Biochemist: The target is an AMED_5909 family protein from Pseudonocardiaceae, possibly just one domain. Our binder is a nanobody, and both chains are numbered sequentially.

Target: MDERRPAAVWQDVQACQTLMQVHEALARLRPPKGADAARWVTYRRRSAAAYEQIADIDRGHHHEALYWAQRERTQANEIARHGVPKPGGSGAGQS

Starting nanobody: EVQLVESGGGLVQAGGSLRLSCAASGFTISNATVYWYRQAPGKEREWVAAIITEELIFYADSVKGRFTISRDNSKNTVYLQMNSLKPEDTAVYYCNVRREPDFFDFEFYWGQGTQVTVSS

A model of the two together, with the target as the first chain:
């Protein structure tokens, strides 16, 4: 399973043309459940940058993409301050 | 098991109205992000509307003022009210759900689609 993660690379996110493609690419790049806080913070911050980028490419989703960018930044800041939630205990936000 | 079932499509004259439904089973739609997409023959799938919360709703420019997305949590269903329909609205309409059941997981579900045909 972990041997397959290098095949899903952040370069795939830079090639996205739509918000939906970004959502799907980020899902494939999600850290494994055992990953530490630093890895999750990096993932969330890179995800925020991806949403900011797609906001100017997929212009019909401009405002929605910026919402997701801010949400990812907020989640990254929460992890940086409070660490990774226990498995099964998070998800109170949007989802 | 998770299912999304779209309904409410059909044939309608230009200027008419339809209401599409996306009924969810196997999960609670109230905390999910729900999208409507459409795809006309030979064209790429096109985003139509999104509901993240009751206060956070987005529309494609081509449908603003004509389409309204809404959610009825008691029926576990999202709706797309389509007014002032035009022939260019002809497409198969799909709902898509994005949810985070917990911090670690994302889930994406697509419905089967419902055909909307607007005659001139």
């Amino acid at each position: 399973m972990d041997e397959r993660r290098p095949a899903a690379v952040w370069q795939d996110v830079q090639a996205c043309q739509t918000l939906m493609q970004v959502h799907e690419a980020l899902a494939r790049l999600r850290p494994p459940k055992g990953a530490d806080a630093a890895r999750w913070v990096t993932y969330r911050r890179r995800s925020a940058a991806a949403y900011e980028q797609i906001a100017d490419i997929d212009r019909g989703h401009h405002h929605e993409a910026l919402y997701w960018a801010q949400r990812e930044r907020t989640q990254a800041n929460e992890i940086a301050r409070h660490g990774v939630p226990k498995p099964g205990g998070s998800g109170a936000g949007q989802s | 098991e998770v299912q999304l079932v779209e309904s409410g499509g059909g044939l309608v004259q230009a200027g008419g109205s339809l209401r599409l439904s996306c009924a969810a089973s196997g999960f609670t739609i109230s905390n999910a992000t729900v999208y409507w997409y459409r795809q006309a023959p030979g064209k790429e799938r096109e985003w139509v509307a999104a509901i993240i919360t009751e206060e956070l709703i987005f529309y494609a420019d081509s449908v603003k003022g004509r389409f309204t997305i809404s959610r009825d949590n008691s029926k576990n269903t999202v709706y797309l009210q389509m007014n002032s329909l035009k022939p260019e609205d002809t497409a198969v309409y799909y709902c898509n759900v994005r949810r985070e059941p917990d911090f670690f997981d994302f889930e994406f579900y697509w419905g089967q689609g419902t055909q909307v045909t607007v005659s001139s």

Where is the site?

Structural biologist: Across the target's helices, around His23, Trp40, Glu64 and Trp68, and adjoining loops. All structures and binding changes here are computed, not measured.

Biochemist: Is predicted binding enhanced by the nanobody's I52F variant?

Structural biologist: No, greatly diminished. Ile52 in CDR2 rests against the target's Glu64, Tyr67 and Trp68. With phenylalanine, no reliable complex emerges, perhaps because the ring is too bulky.

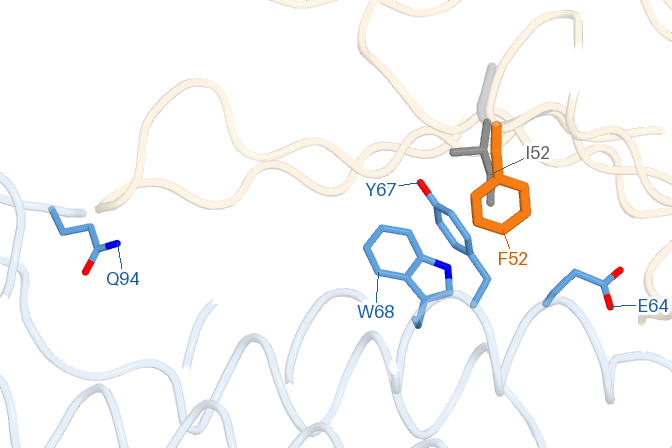
I52F near target Glu64, Tyr67 and Trp68, with the old side chain gray, the new orange and target residues blue. The close-ups each come from a single predicted structure, whose polar contacts are dashed; the text goes by what most predictions agree on, which may be fewer bonds.

Biochemist: Characterise the effect of R99Y/D102G/F104H.

Structural biologist: Unfavourable: predicted binding suffers. In CDR3, Phe104 lies against the target's Lys33, Trp40, Val84, Lys86 and Pro87; the more polar histidine keeps only Trp40. That may be the cost, as positions 99 and 102 hardly engage.

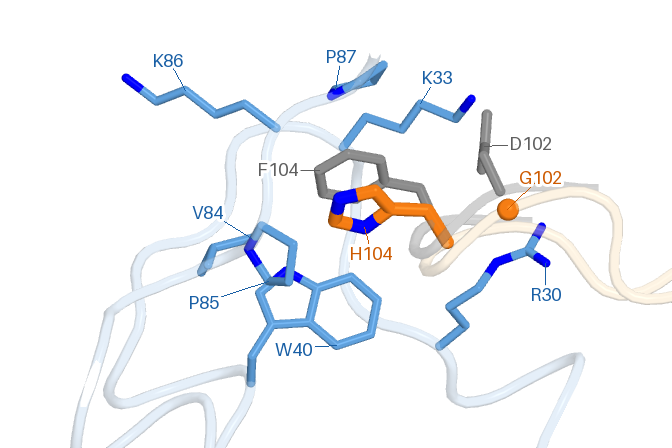
F104H and D102G, with target Trp40, Val84 and Pro87.

Biochemist: Consider F58W/R98I/F108W. Does it raise, lower or preserve binding?

Structural biologist: It roughly preserves predicted binding. Both tryptophans retain contact. Ile98 loses arginine's hydrogen bond to target His23 and its Trp68 packing, but escapes repulsion from Arg71, while binder Glu100 gains salt bridges. These may cancel.

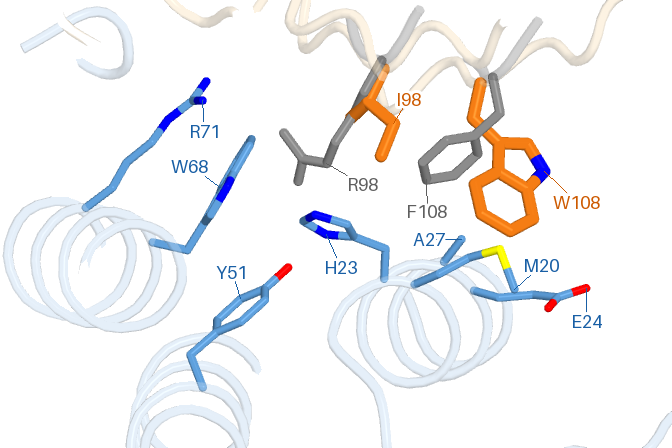
F108W and R98I, with target His23, Trp68 and Arg71.

Biochemist: Does D105T enhance binding?

Structural biologist: Yes, the prediction improves, making this the baseline. CDR3 gives up Asp105's salt bridge to target Lys33, but binder Glu100 gains bridges to Arg30 and Arg44. Threonine only grazes the target, so the benefit may come from the loop resettling.

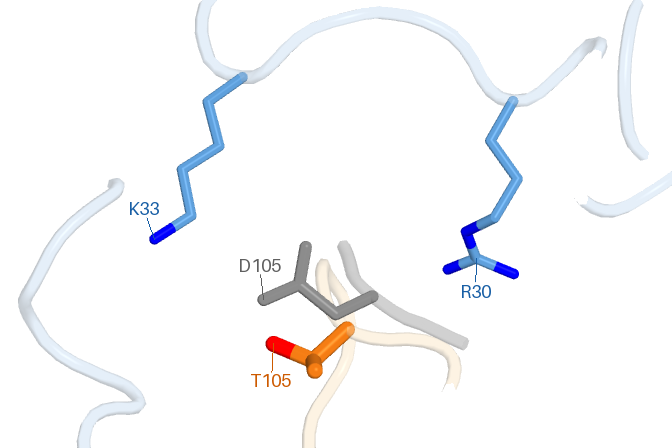
D105T, with target Arg30 and Lys33.

Biochemist: What is the effect of L56P/E100R/F106I?

Structural biologist: Unfavourable: modelled binding suffers. Pro56 and Ile106 keep their partners. Arg100, however, replaces salt bridges to the target's Arg30, Arg44 and Arg71 with like charges close together, the likeliest problem.

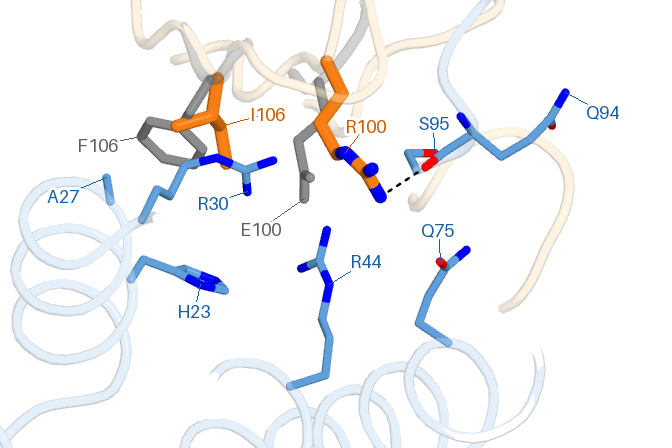
E100R and F106I, with target Ala27, Arg30 and Arg44.

Biochemist: Consider E54D/R98F/F106V. Which way does binding move?

Structural biologist: Up, in the prediction, and this becomes the baseline. Phe98 packs against the target's His23 and Trp68, losing a hydrogen bond but putting no positive charge near Arg71. Val106 retains the target's Ala27 and Arg30, while Asp54 makes no lasting contact. This variant alone cannot divide the credit.

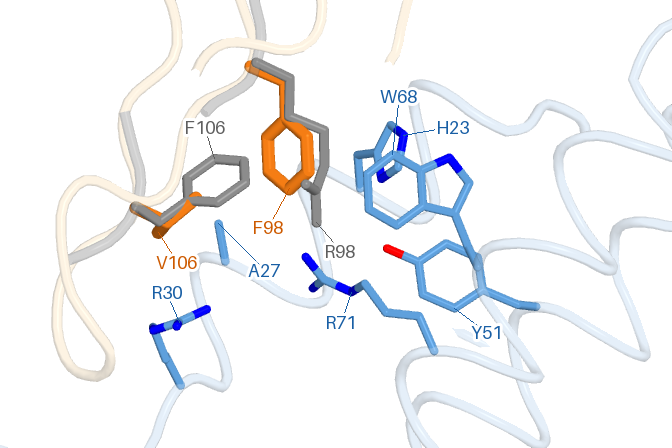
R98F and F106V, with target His23, Ala27, Trp68 and Arg71.

Biochemist: Is binding enhanced by F108A?

Structural biologist: No, it is predicted to be essentially unaltered. Alanine abandons the ring's contacts with the target's His23, Glu24 and Ala27, suggesting they contribute little. We keep the baseline.

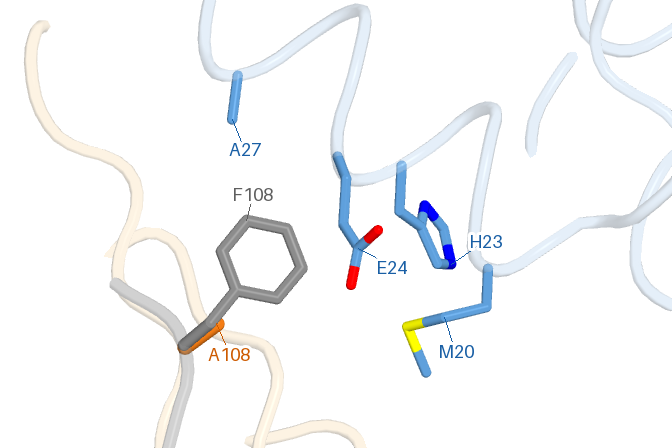
F108A, with target His23, Glu24 and Ala27.

Biochemist: Characterise A50P/F58M/F103W.

Structural biologist: Very unfavourable: predicted binding suffers badly. Met58 keeps its partners, but Trp103 loses target Val84, and binder Tyr35 stops packing against Met20 and His23. Proline might distort the strand at the base of CDR2, though no swap is isolated.

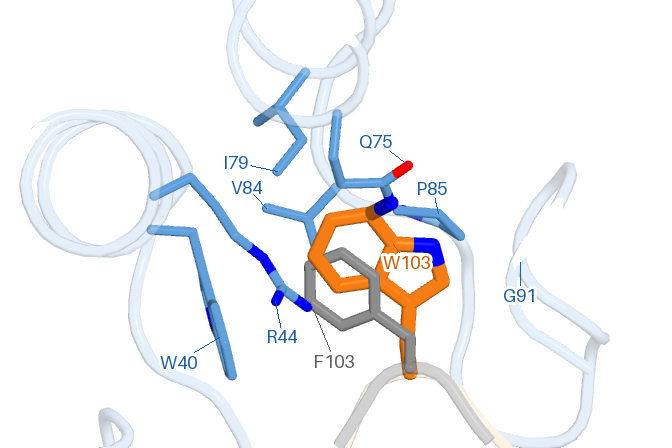
F103W, with target Trp40, Ile79, Val84 and Pro85.

Biochemist: Does Y35N/A50N/I52M raise, lower or preserve binding?

Structural biologist: It lowers predicted binding. Tyr35 in CDR1 hydrogen-bonds to the target's His23 and Glu64, whereas the shorter asparagine merely brushes Met20. Asn50 bonds to Glu64 and Met52 packs against it, apparently without compensating.

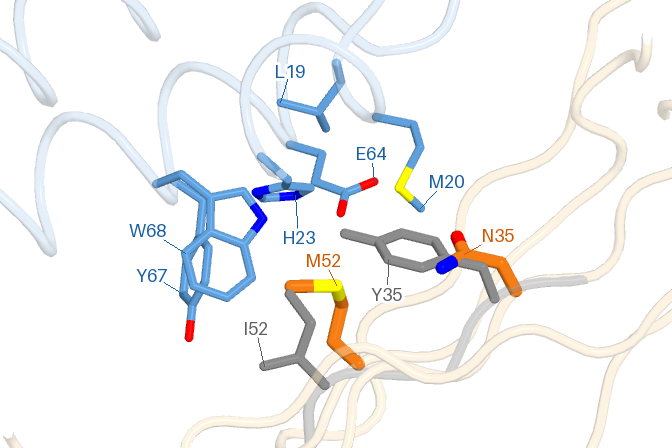
I52M and Y35N, with target Met20, His23 and Glu64.

Biochemist: Does F98L/D102E/F103L enhance binding?

Structural biologist: No, modelled binding is sharply diminished. Leu98 keeps its partners and Glu102 has none. Leu103 leaves the hydrophobic patch that phenylalanine covers, the target's Trp40, Ile79, Val84 and Pro85, for Gln75. That is probably the main loss.

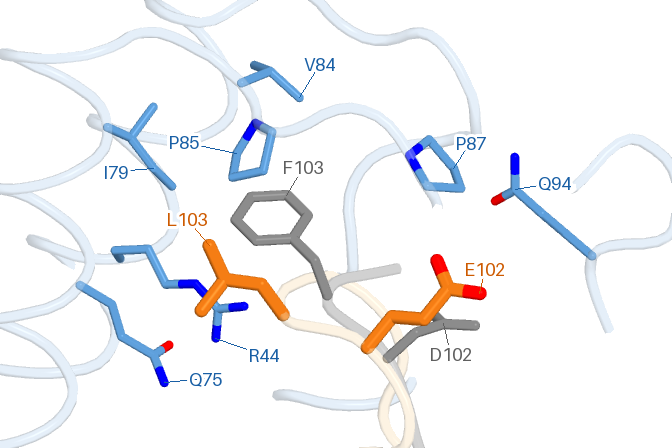
F103L and D102E, with target Gln75, Ile79, Val84 and Pro85.

Biochemist: What is the effect of N31T/F58L/V106P?

Structural biologist: Strongly unfavourable: the prediction finds no convincing binding arrangement. Leucine removes the ring against the target's His63 and Glu64, and proline constrains CDR3 beside Ala27 and Arg30. Either could be responsible; Asn31 has no firm contact to lose.

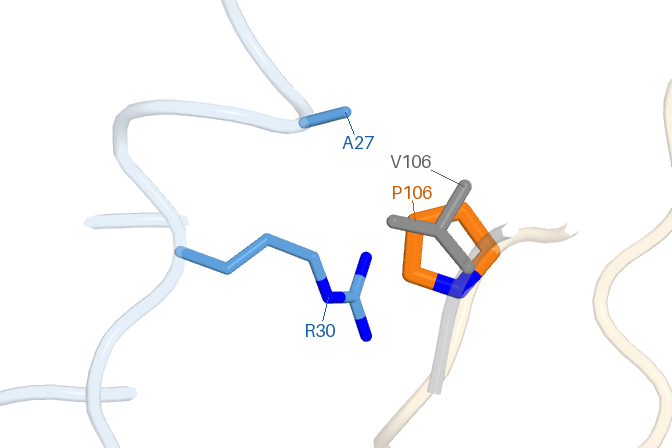
V106P, with target Ala27 and Arg30.

Biochemist: Consider D102Y. Does binding rise, fall or hold?

Structural biologist: It is predicted to fall. Asp102 only skims target Arg30, and tyrosine finds no stable partner. The contacts don't explain this, though losing negative charge near arginine might matter.

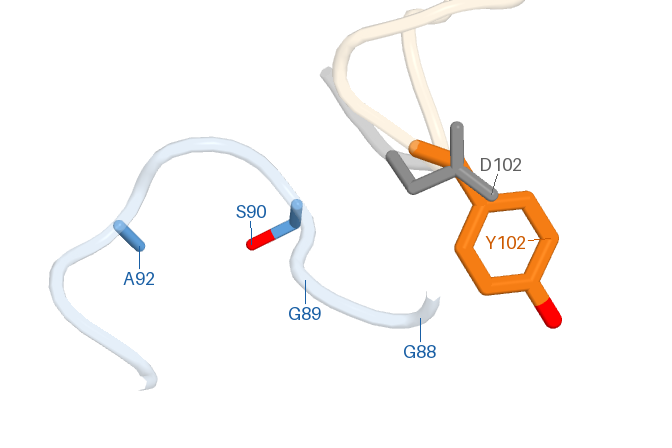
D102Y, with target Gly88, Gly89, Ser90 and Ala92.

Biochemist: Is binding enhanced by reverting with V106F?

Structural biologist: No, diminished in the model. Phenylalanine meets the same target residues, Ala27 and Arg30, but binder Phe108 loses Ala27, possibly through crowding. This suggests valine contributed to the earlier gain.

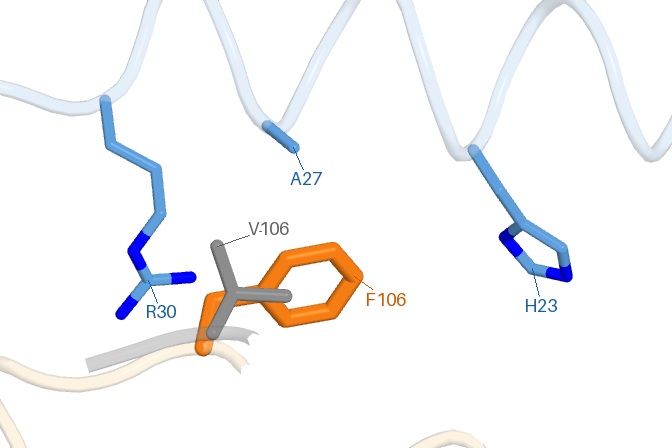
V106F, with target His23, Ala27 and Arg30.

Biochemist: Characterise N31T/E55R/F108I.

Structural biologist: Favourable: predicted binding improves, giving a new baseline. Ile108 keeps the target's His23 and Glu24 but releases Ala27, Thr31 just reaches Gln94, and Arg55 has no regular partner. These small changes don't clearly explain the gain.

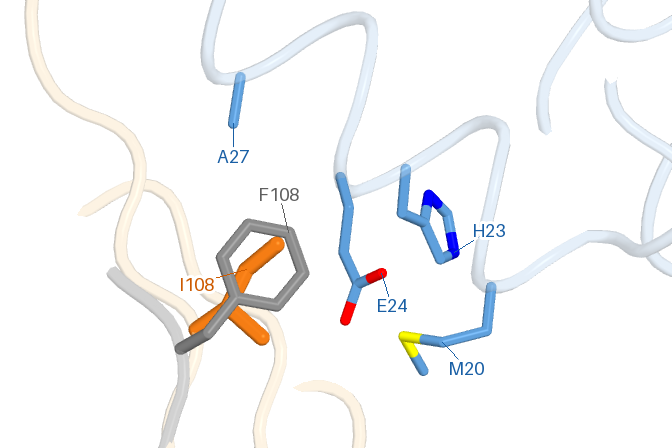
F108I, with target His23, Glu24 and Ala27.

Biochemist: Consider Y35F/L56G/I108K. What happens to binding?

Structural biologist: The prediction lowers it greatly, and the nanobody docks differently. Phe35 cannot make tyrosine's hydrogen bonds, Gly56 loses target Tyr67, and Lys108 leaves His23 and Glu24 to pair with Glu64. That salt bridge appears to be poor compensation.

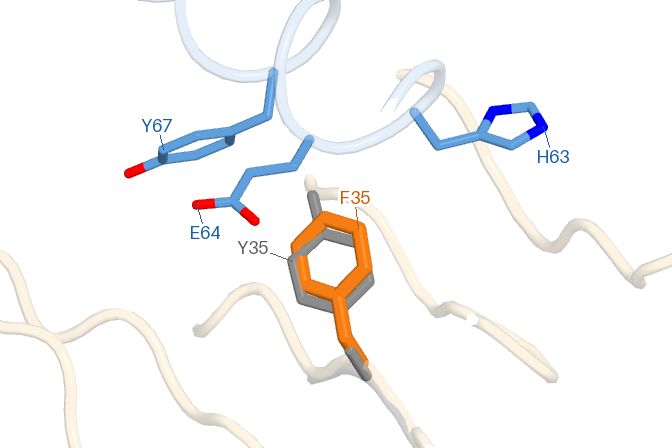
Y35F, with the old binder laid onto the new pose, beside target His63, Glu64 and Tyr67.

Biochemist: Does F58K/R99S/T105Q enhance binding?

Structural biologist: No, predicted binding is much diminished. Phe58 lies against the target's His63 and Glu64, while lysine scarcely reaches His63. Positions 99 and 105 have only glancing contacts to lose, so I suspect the missing ring.

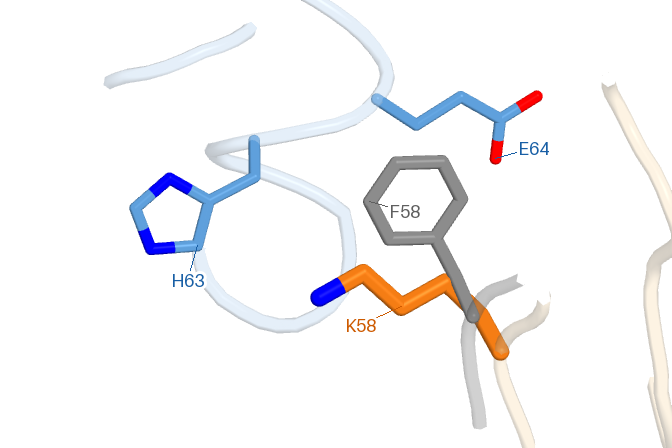
F58K, with target His63 and Glu64.

Biochemist: Characterise Y35W/E100L/V106A.

Structural biologist: Very unfavourable: computed binding suffers heavily. Trp35 hydrogen-bonds to target Glu64 but no longer His23, Leu100 forfeits the salt bridges to the target's arginines, and Ala106 loses Ala27. Each could contribute.

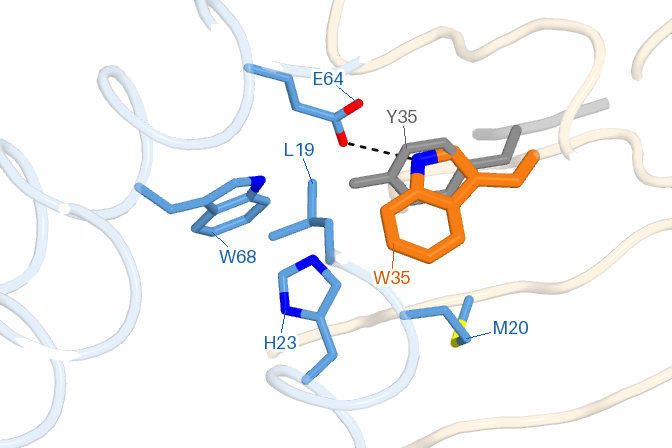
Y35W, with target Met20, His23 and Glu64.

Biochemist: Consider Y35F alone. Does it raise, lower or preserve binding?

Structural biologist: It lowers predicted binding sharply. Removing just the hydroxyl eliminates hydrogen bonds to the target's His23 and Glu64, and the ring loses Met20 and Glu64 too. The hydroxyl seems to hold this region in place.

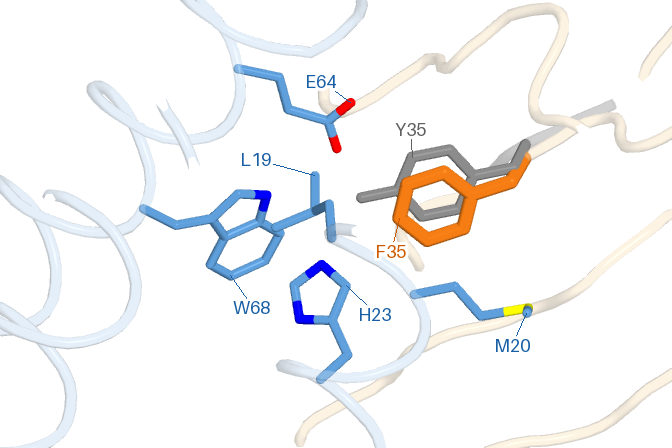
Y35F, with target Met20, His23 and Glu64.

Biochemist: Is binding enhanced by T31N/V106L/I108F?

Structural biologist: No, it is predicted to diminish. Asn31 loses its light touch on target Gln94, Leu106 keeps Ala27 and Arg30, and Phe108 adds Met20 and Ala27. Extra contact brings no benefit here; bulk at 106 may again be unhelpful, but that is not isolated.

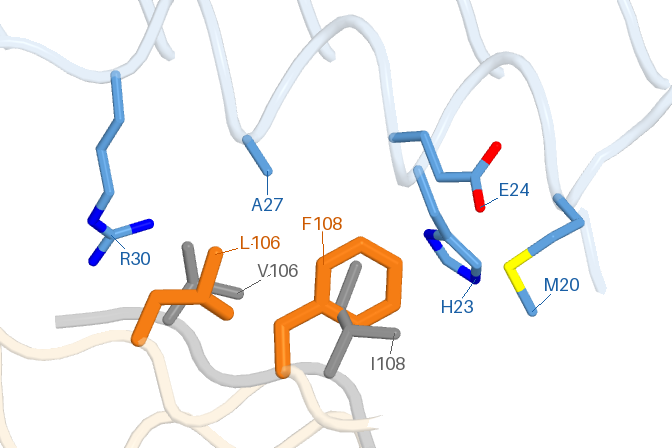
I108F and V106L, with target Met20, His23, Ala27 and Arg30.

Biochemist: Which design is best overall?

Structural biologist: The baseline carrying N31T/E54D/E55R/R98F/D105T/F106V/F108I. It is predicted to bind far better than the starting nanobody, with a confidently modelled interface.

Final nanobody: EVQLVESGGGLVQAGGSLRLSCAASGFTISTATVYWYRQAPGKEREWVAAIITDRLIFYADSVKGRFTISRDNSKNTVYLQMNSLKPEDTAVYYCNVFREPDFFTVEIYWGQGTQVTVSS

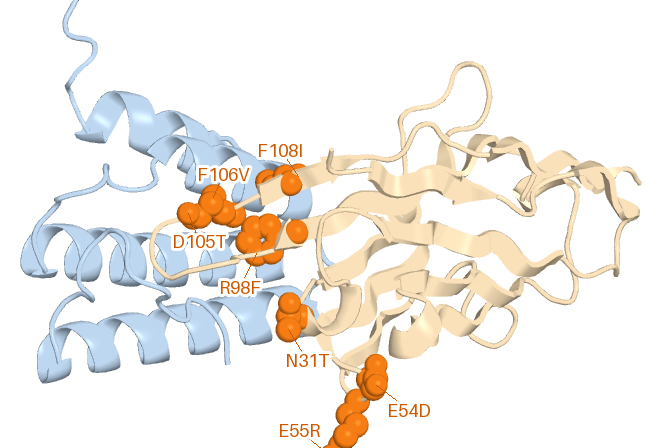
The final complex, with the target pale blue, the binder pale orange and side chains that differ from the start as orange spheres.

Biochemist: So what does this target want from a binder?

Structural biologist: The predictions favour Tyr35, with its hydroxyl bonding to the target's His23 and Glu64, isoleucine at 52 against Tyr67 and Trp68, and compact valine at 106 against Ala27 and Arg30. Single swaps support each, and also favour threonine over aspartate at 105 and aspartate over tyrosine at 102.

Less directly, combined swaps favour an acidic residue at 100 among the target's arginines, phenylalanines at 103 and 104 around Trp40, an aromatic at 58 against His63 and Glu64, and an uncharged, hydrophobic side chain at 98 against His23 and Trp68. Position 108 needs no ring.

They argue against phenylalanine at 52 or 106, replacing Tyr35, and putting positive charge into the target's arginine cluster.